# Minibinder replacements against a Treponema pyrophosphokinase

The target is 2-amino-4-hydroxy-6-hydroxymethyldihydropteridine pyrophosphokinase from Treponema.

Target sequence: MNFVILGVGSNRSWQGNDKLKLLRLAFDKLGALLSELKCSSVYRTKPMYVEDQDDFYNMAVCGYAEDDVSPFDLLKSVNKIEAELGRNRKKEIRNGPRSIDIDIEIFSDRQINTKELQIPHPRIKERAFVLVPALEILGQSADSKIRQTFAEYLLAIDSSGVQKVCDSKDFINIEV

Starting binder sequence: MRFDLDDLSRAELDAVRREETPRIARMLLAALDEGGEAGERRIERLFRLAREFRREMRAARRARQ

All structures here are predicted, and every verdict on binding is computed from them rather than measured.

## Where the two helices meet the target

What does Thr21Arg/Leu29Val/Leu46His/Arg54Lys do to the starting binder?

Prediction: The mutant ranks far lower, with no reliable placement on the target. In the starting design, Thr21 rests on target Glu152, Leu29 on target Arg147, Gln148 and Ala151, and Leu46 grazes target Leu155. Binder Arg54 hydrogen-bonds to the backbone of target Leu155 and Ile157. Valine has less reach than leucine, and lysine fewer hydrogen-bond donors than arginine, but no replacement can be singled out.

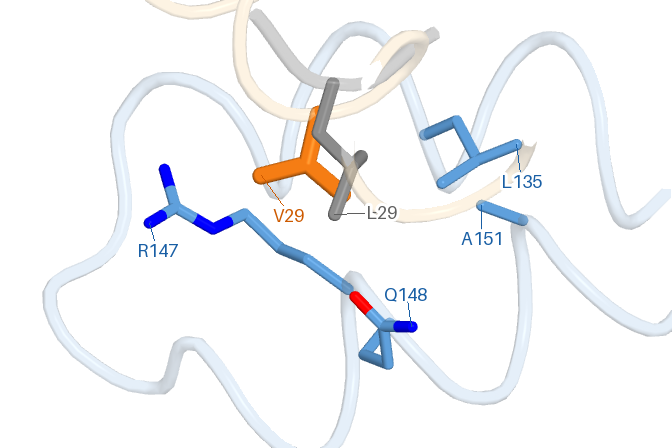
Leu29Val near target Arg147, Gln148 and Ala151, with the old side chain gray, the new one orange and target residues blue. Dashes in these pictures mark polar contacts in a single prediction; the description keeps to bonds found in a majority of the models.

How does Leu28Lys/Leu32Glu compare with the starting design?

Prediction: It comes out far behind, and its position on the target is uncertain. On the binder's first helix, Leu28 covers target Ala151 and Leu155, while Leu32 only brushes target Arg147. Putting a charge against the nonpolar Ala151 and Leu155 is probably costly, though the glutamate may contribute too.

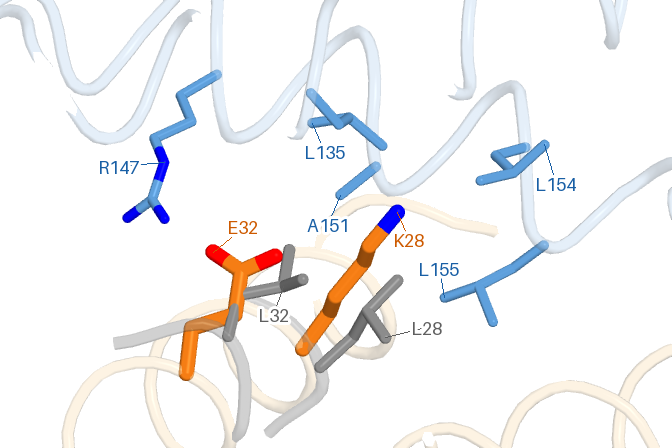
Leu28Lys/Leu32Glu, overlaid on the earlier pose, near target Arg147, Ala151 and Leu155.

What happens at the same positions with Leu28Met/Leu32Tyr?

Prediction: This pair is expected to hurt. Binder Met28 keeps target Leu155 but loses Ala151, and Tyr32 reaches target Leu135 and Glu136. On the second helix, binder Phe47 loses its hold on target Leu155. The bulky tyrosine may gain its contacts at the expense of the fit elsewhere.

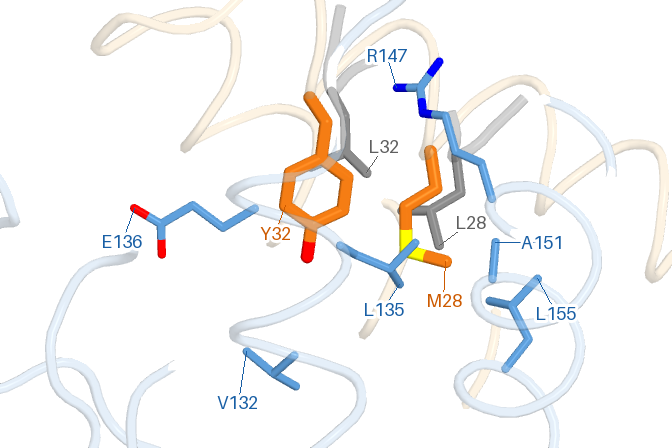
Leu28Met/Leu32Tyr with target Leu135, Glu136, Ala151 and Leu155.

What is the effect of Ile24Phe/Arg26Asn/Leu46His/Arg54Phe?

Prediction: The mutant ranks lower than the starting design, and no dependable complex emerges. Binder Ile24 lies against target Leu155, whereas Arg26 and Leu46 hardly reach the target. A phenylalanine side chain cannot make the hydrogen bonds that binder Arg54 offers the target backbone. That is a plausible cost, although three other replacements accompany it.

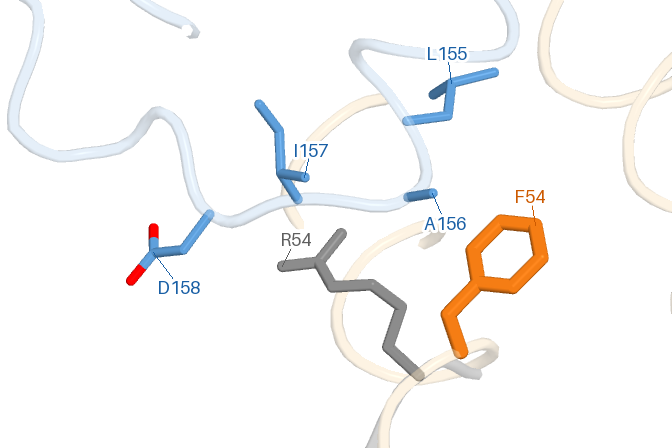
Arg54Phe beside target Leu155, Ala156, Ile157 and Asp158.

## The middle of the first helix and the binder's tail

How does Pro22Tyr/Ile24Leu fare?

Prediction: It comes out ahead and becomes the best design so far. Binder Tyr22 keeps proline's backbone hydrogen bond to target Gln148 and leans on that residue instead of Glu152. Binder Leu24 only skims target Leu155, so the gain is not obviously one of more packing. Removing a proline may steady the helix, but the two replacements are not separated.

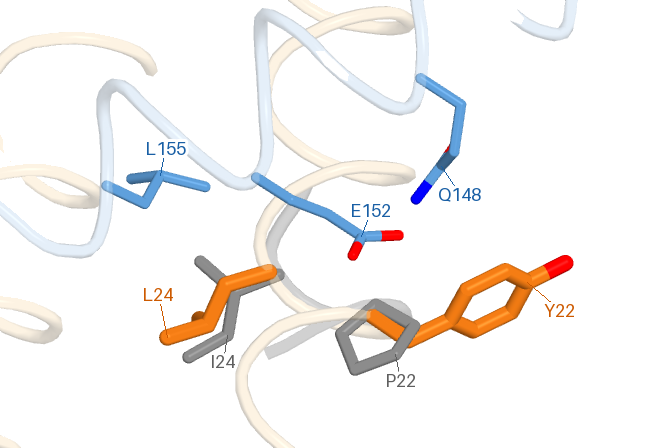
Pro22Tyr/Ile24Leu with target Gln148, Glu152 and Leu155.

What follows from adding Arg62Ala/Arg64Phe?

Prediction: The mutant ranks higher, and both replacements are carried forward. These positions lie at the end of the binder's second helix and make no lasting contact with the target, before or after. The contacts do not explain the gain.

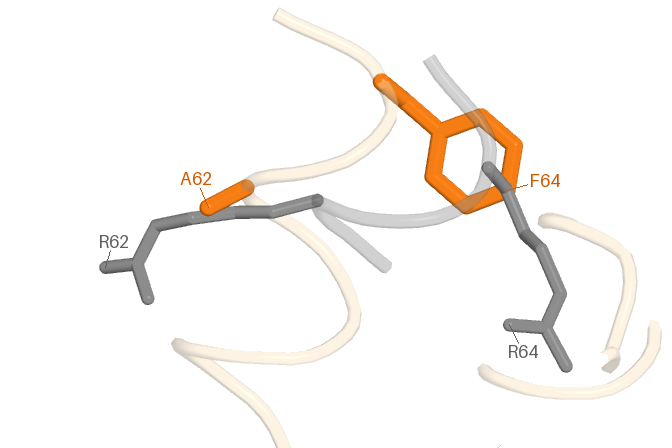
Arg62Ala/Arg64Phe, with no target residue near enough to be drawn.

## The face opposite target Arg147, Gln148 and Ala151

Where does Leu28Glu/Asp33Ser stand against the best design so far?

Prediction: It falls far behind, without a trustworthy binding arrangement. Binder Asp33 forms a salt bridge with target Arg147 and touches target Gln140, and neutral serine cannot preserve the charge pairing. Glutamate meanwhile replaces the leucine covering target Ala151 and Leu155. Both charges have now fared badly at binder position 28, which suggests a need for nonpolar character, though neither is tested alone.

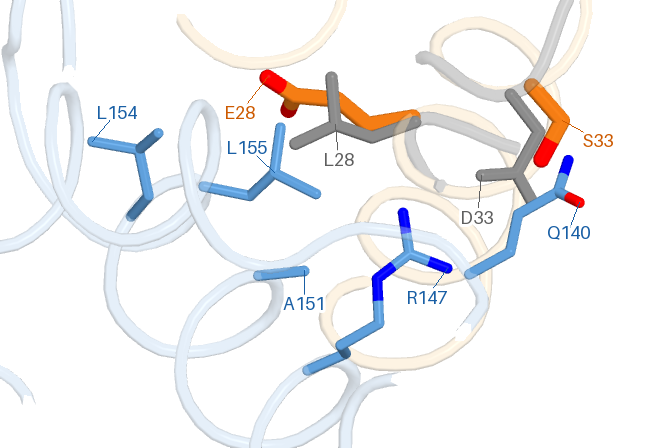
Leu28Glu/Asp33Ser, overlaid on the earlier pose, near target Gln140, Arg147, Ala151 and Leu155.

What does Arg26Gln/Leu28Thr/Leu29Lys/Phe47Leu do?

Prediction: The set is expected to hurt greatly, and the binder finds no convincing placement. In the best design so far, Arg26 touches target Gln148, Leu28 and Leu29 share target Ala151, and Phe47 covers target Leu154 and Leu155. Threonine and leucine shrink two of these nonpolar contacts, and lysine brings a positive charge near target Arg147. Any of these could matter.

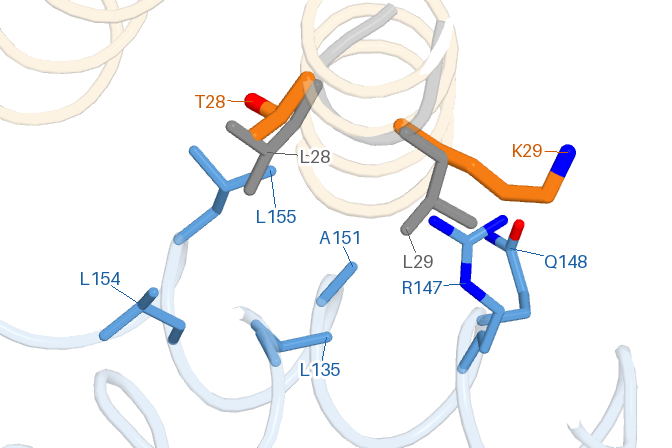
Leu28Thr/Leu29Lys, overlaid on the earlier pose, with target Arg147, Gln148, Ala151 and Leu155.

What about Ala25Gln/Leu29Ile?

Prediction: This mutant ranks far lower, and its pose is unresolved. Binder Ala25 sits against target Ala151 and Glu152, where a glutamine may not have room. Isoleucine is as nonpolar as leucine but branches next to the backbone, which could spoil the fit of binder position 29 against target Arg147, Gln148 and Ala151.

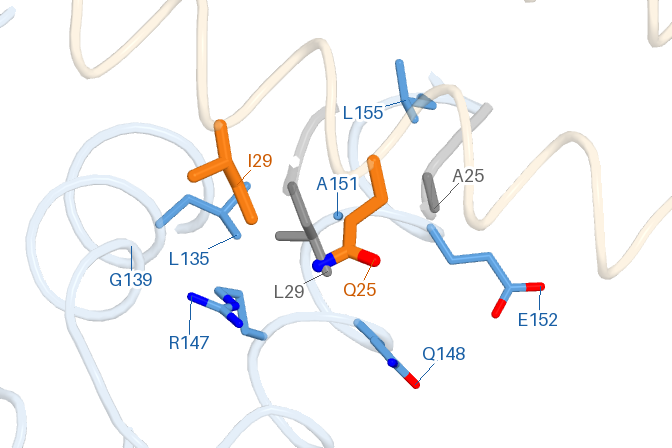
Ala25Gln/Leu29Ile facing target Arg147, Gln148, Ala151 and Glu152.

How does the binder respond to Tyr22Asn/Asp33Gly?

Prediction: It comes out far behind, with no clear seat on the target. The mutant gives up the tyrosine that rests on target Gln148 and the aspartate that pairs with target Arg147. This second poor result without binder Asp33 points toward the salt bridge. Asparagine and glycine are also weak helix formers, so the fold may suffer too.

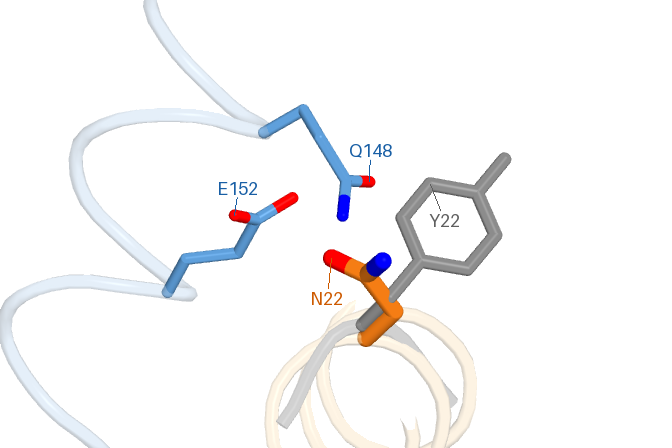
Tyr22Asn, overlaid on the earlier pose, near target Gln148 and Glu152.

What is the outcome of Tyr22Ala/Leu32Met?

Prediction: The pair is expected to help and joins the best design so far. Binder Ala22 gives up the ring's packing but makes a backbone hydrogen bond to target Gln148, so the ring appears dispensable. Flexible, nonpolar Met32 settles on target Leu135, which leucine only grazed. Elsewhere, binder Ala50 gains contact with target Leu155, while binder Leu28 loses target Ala151. The credit cannot be divided between the replacements.

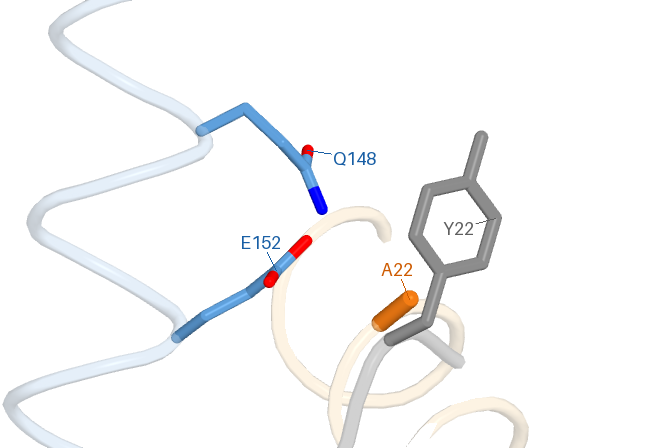
Tyr22Ala beside target Gln148 and Glu152.

How does Leu29Asn/Ala50His compare?

Prediction: It ranks far lower. Binder Asn29 makes a backbone hydrogen bond to target Arg147 but no longer covers Ala151, which binder Leu28 touches again. His50 meets target Leu155 and Ala156 and hydrogen-bonds to the Leu155 backbone. Meanwhile binder Arg54 loses both its hydrogen bonds and its contact with target Ala156. The larger histidine seems to displace the arginine, so new hydrogen bonds need not mean a net gain.

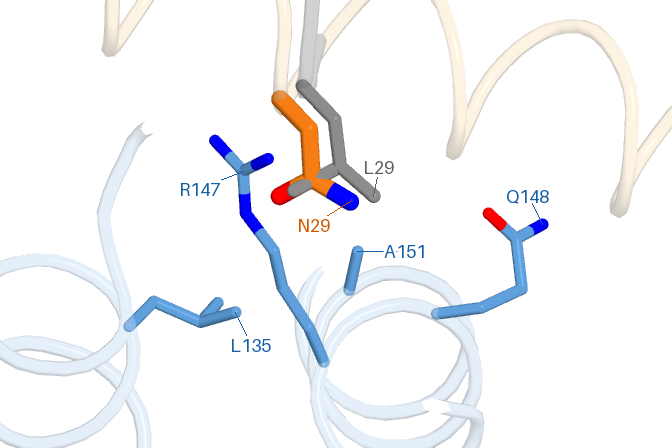
Leu29Asn with target Leu135, Arg147, Gln148 and Ala151.

## Around target Glu152 and Leu155

What comes of Arg10Pro/Arg17Lys/Thr21Ile/Arg42Glu?

Prediction: The mutant comes out ahead, and all four replacements are kept. Binder positions 10, 17 and 42 have no persistent target contact in either design. Ile21 retains threonine's contact with target Glu152 and adds one with Leu155. Exchanging a hydroxyl for more hydrocarbon beside that leucine is the most visible explanation, though the other replacements may act indirectly.

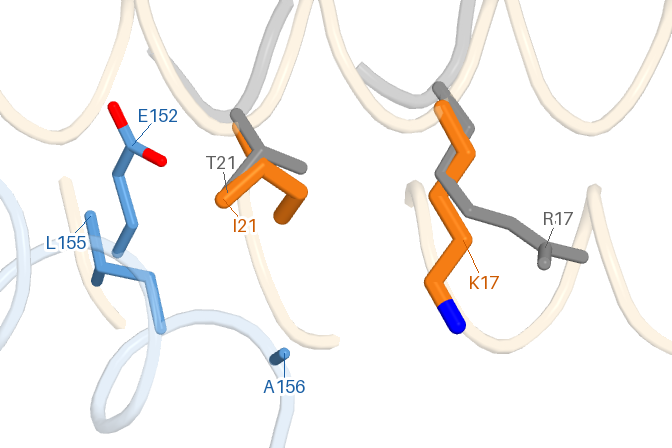
Thr21Ile and Arg17Lys, shown with target Glu152, Leu155 and Ala156.

What does Ile21Met/Ala22Leu do from here?

Prediction: It is expected to hurt. Binder Met21 keeps target Leu155 but trades Glu152 for Ala156. Binder Leu22 picks up target Glu152 and preserves the backbone hydrogen bond to Gln148. Compact isoleucine may fit better than methionine, but the contacts give no clear reason for the drop.

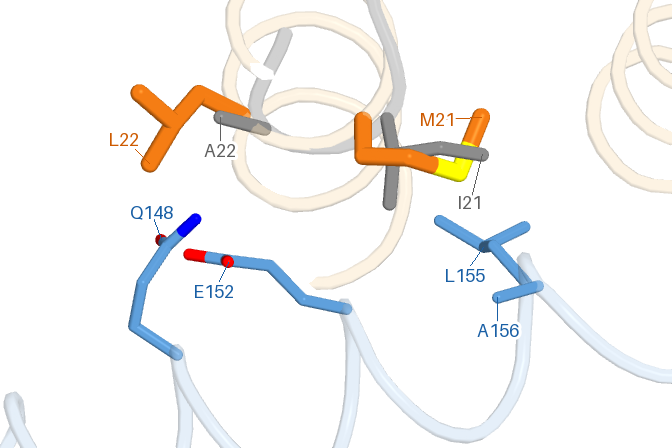
Ile21Met/Ala22Leu with target Gln148, Glu152, Leu155 and Ala156.

How does Arg26Pro/Phe47Ile fare?

Prediction: The mutant ranks lower than the best design so far. Binder Ile47 only brushes target Leu155 and Ser159, where the phenylalanine ring covered Leu154 and Leu155. Pro26 has as little contact with target Gln148 as arginine did, but proline can distort a helix. That might explain why binder Ile21 loses target Leu155 and binder Ala22 loses its hydrogen bond to target Gln148.

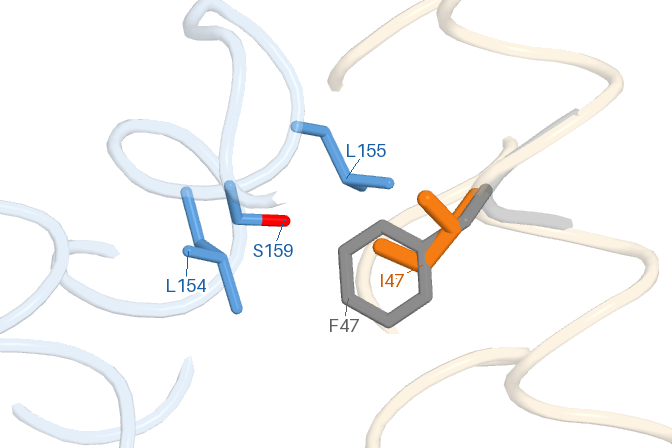
Phe47Ile near target Leu154, Leu155 and Ser159.

## What the target wants from a binder

The best design overall is Arg10Pro/Arg17Lys/Thr21Ile/Pro22Ala/Ile24Leu/Leu32Met/Arg42Glu/Arg62Ala/Arg64Phe. It ranks far higher than the start, and its interface is predicted with confidence.

Final binder sequence: MRFDLDDLSPAELDAVKREEIARLARMLLAAMDEGGEAGEREIERLFRLAREFRREMRAARAAFQ

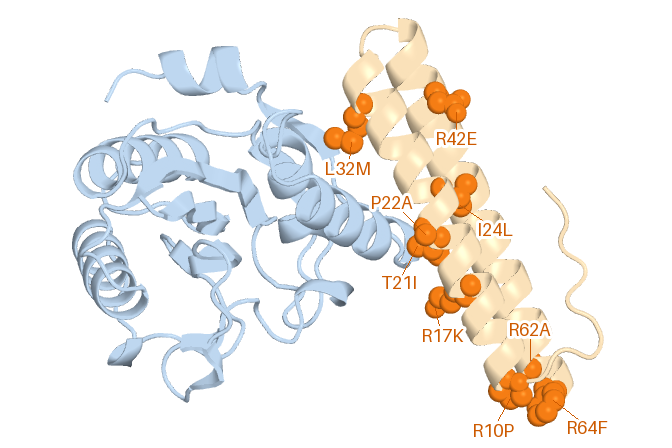
The whole final complex, with the target pale blue, the binder pale orange and side chains that differ from the start as orange spheres.

Every mutant combines replacements, so preferences at single positions are inferences. The predictions favor nonpolar cover for target Leu155, supplied by binder Ile21, Leu28, Phe47 and Ala50, with the Phe47 ring also reaching target Leu154. They favor a small Ala25 against target Ala151 and Glu152, Leu29 across target Arg147, Gln148 and Ala151, and a flexible Met32 on target Leu135. At binder position 22, alanine is enough for the backbone hydrogen bond to target Gln148.

Two charged binder residues flank this packing. The predictions favor keeping acidic Asp33 opposite target Arg147, and Arg54 within hydrogen-bonding reach of the backbone of target Leu155 and Ile157.

They weigh against charged or polar side chains at binder positions 28 and 29, valine or isoleucine at 29, larger residues at 25 and 50, smaller ones at 47, proline at 26, and the loss of Asp33 or Arg54.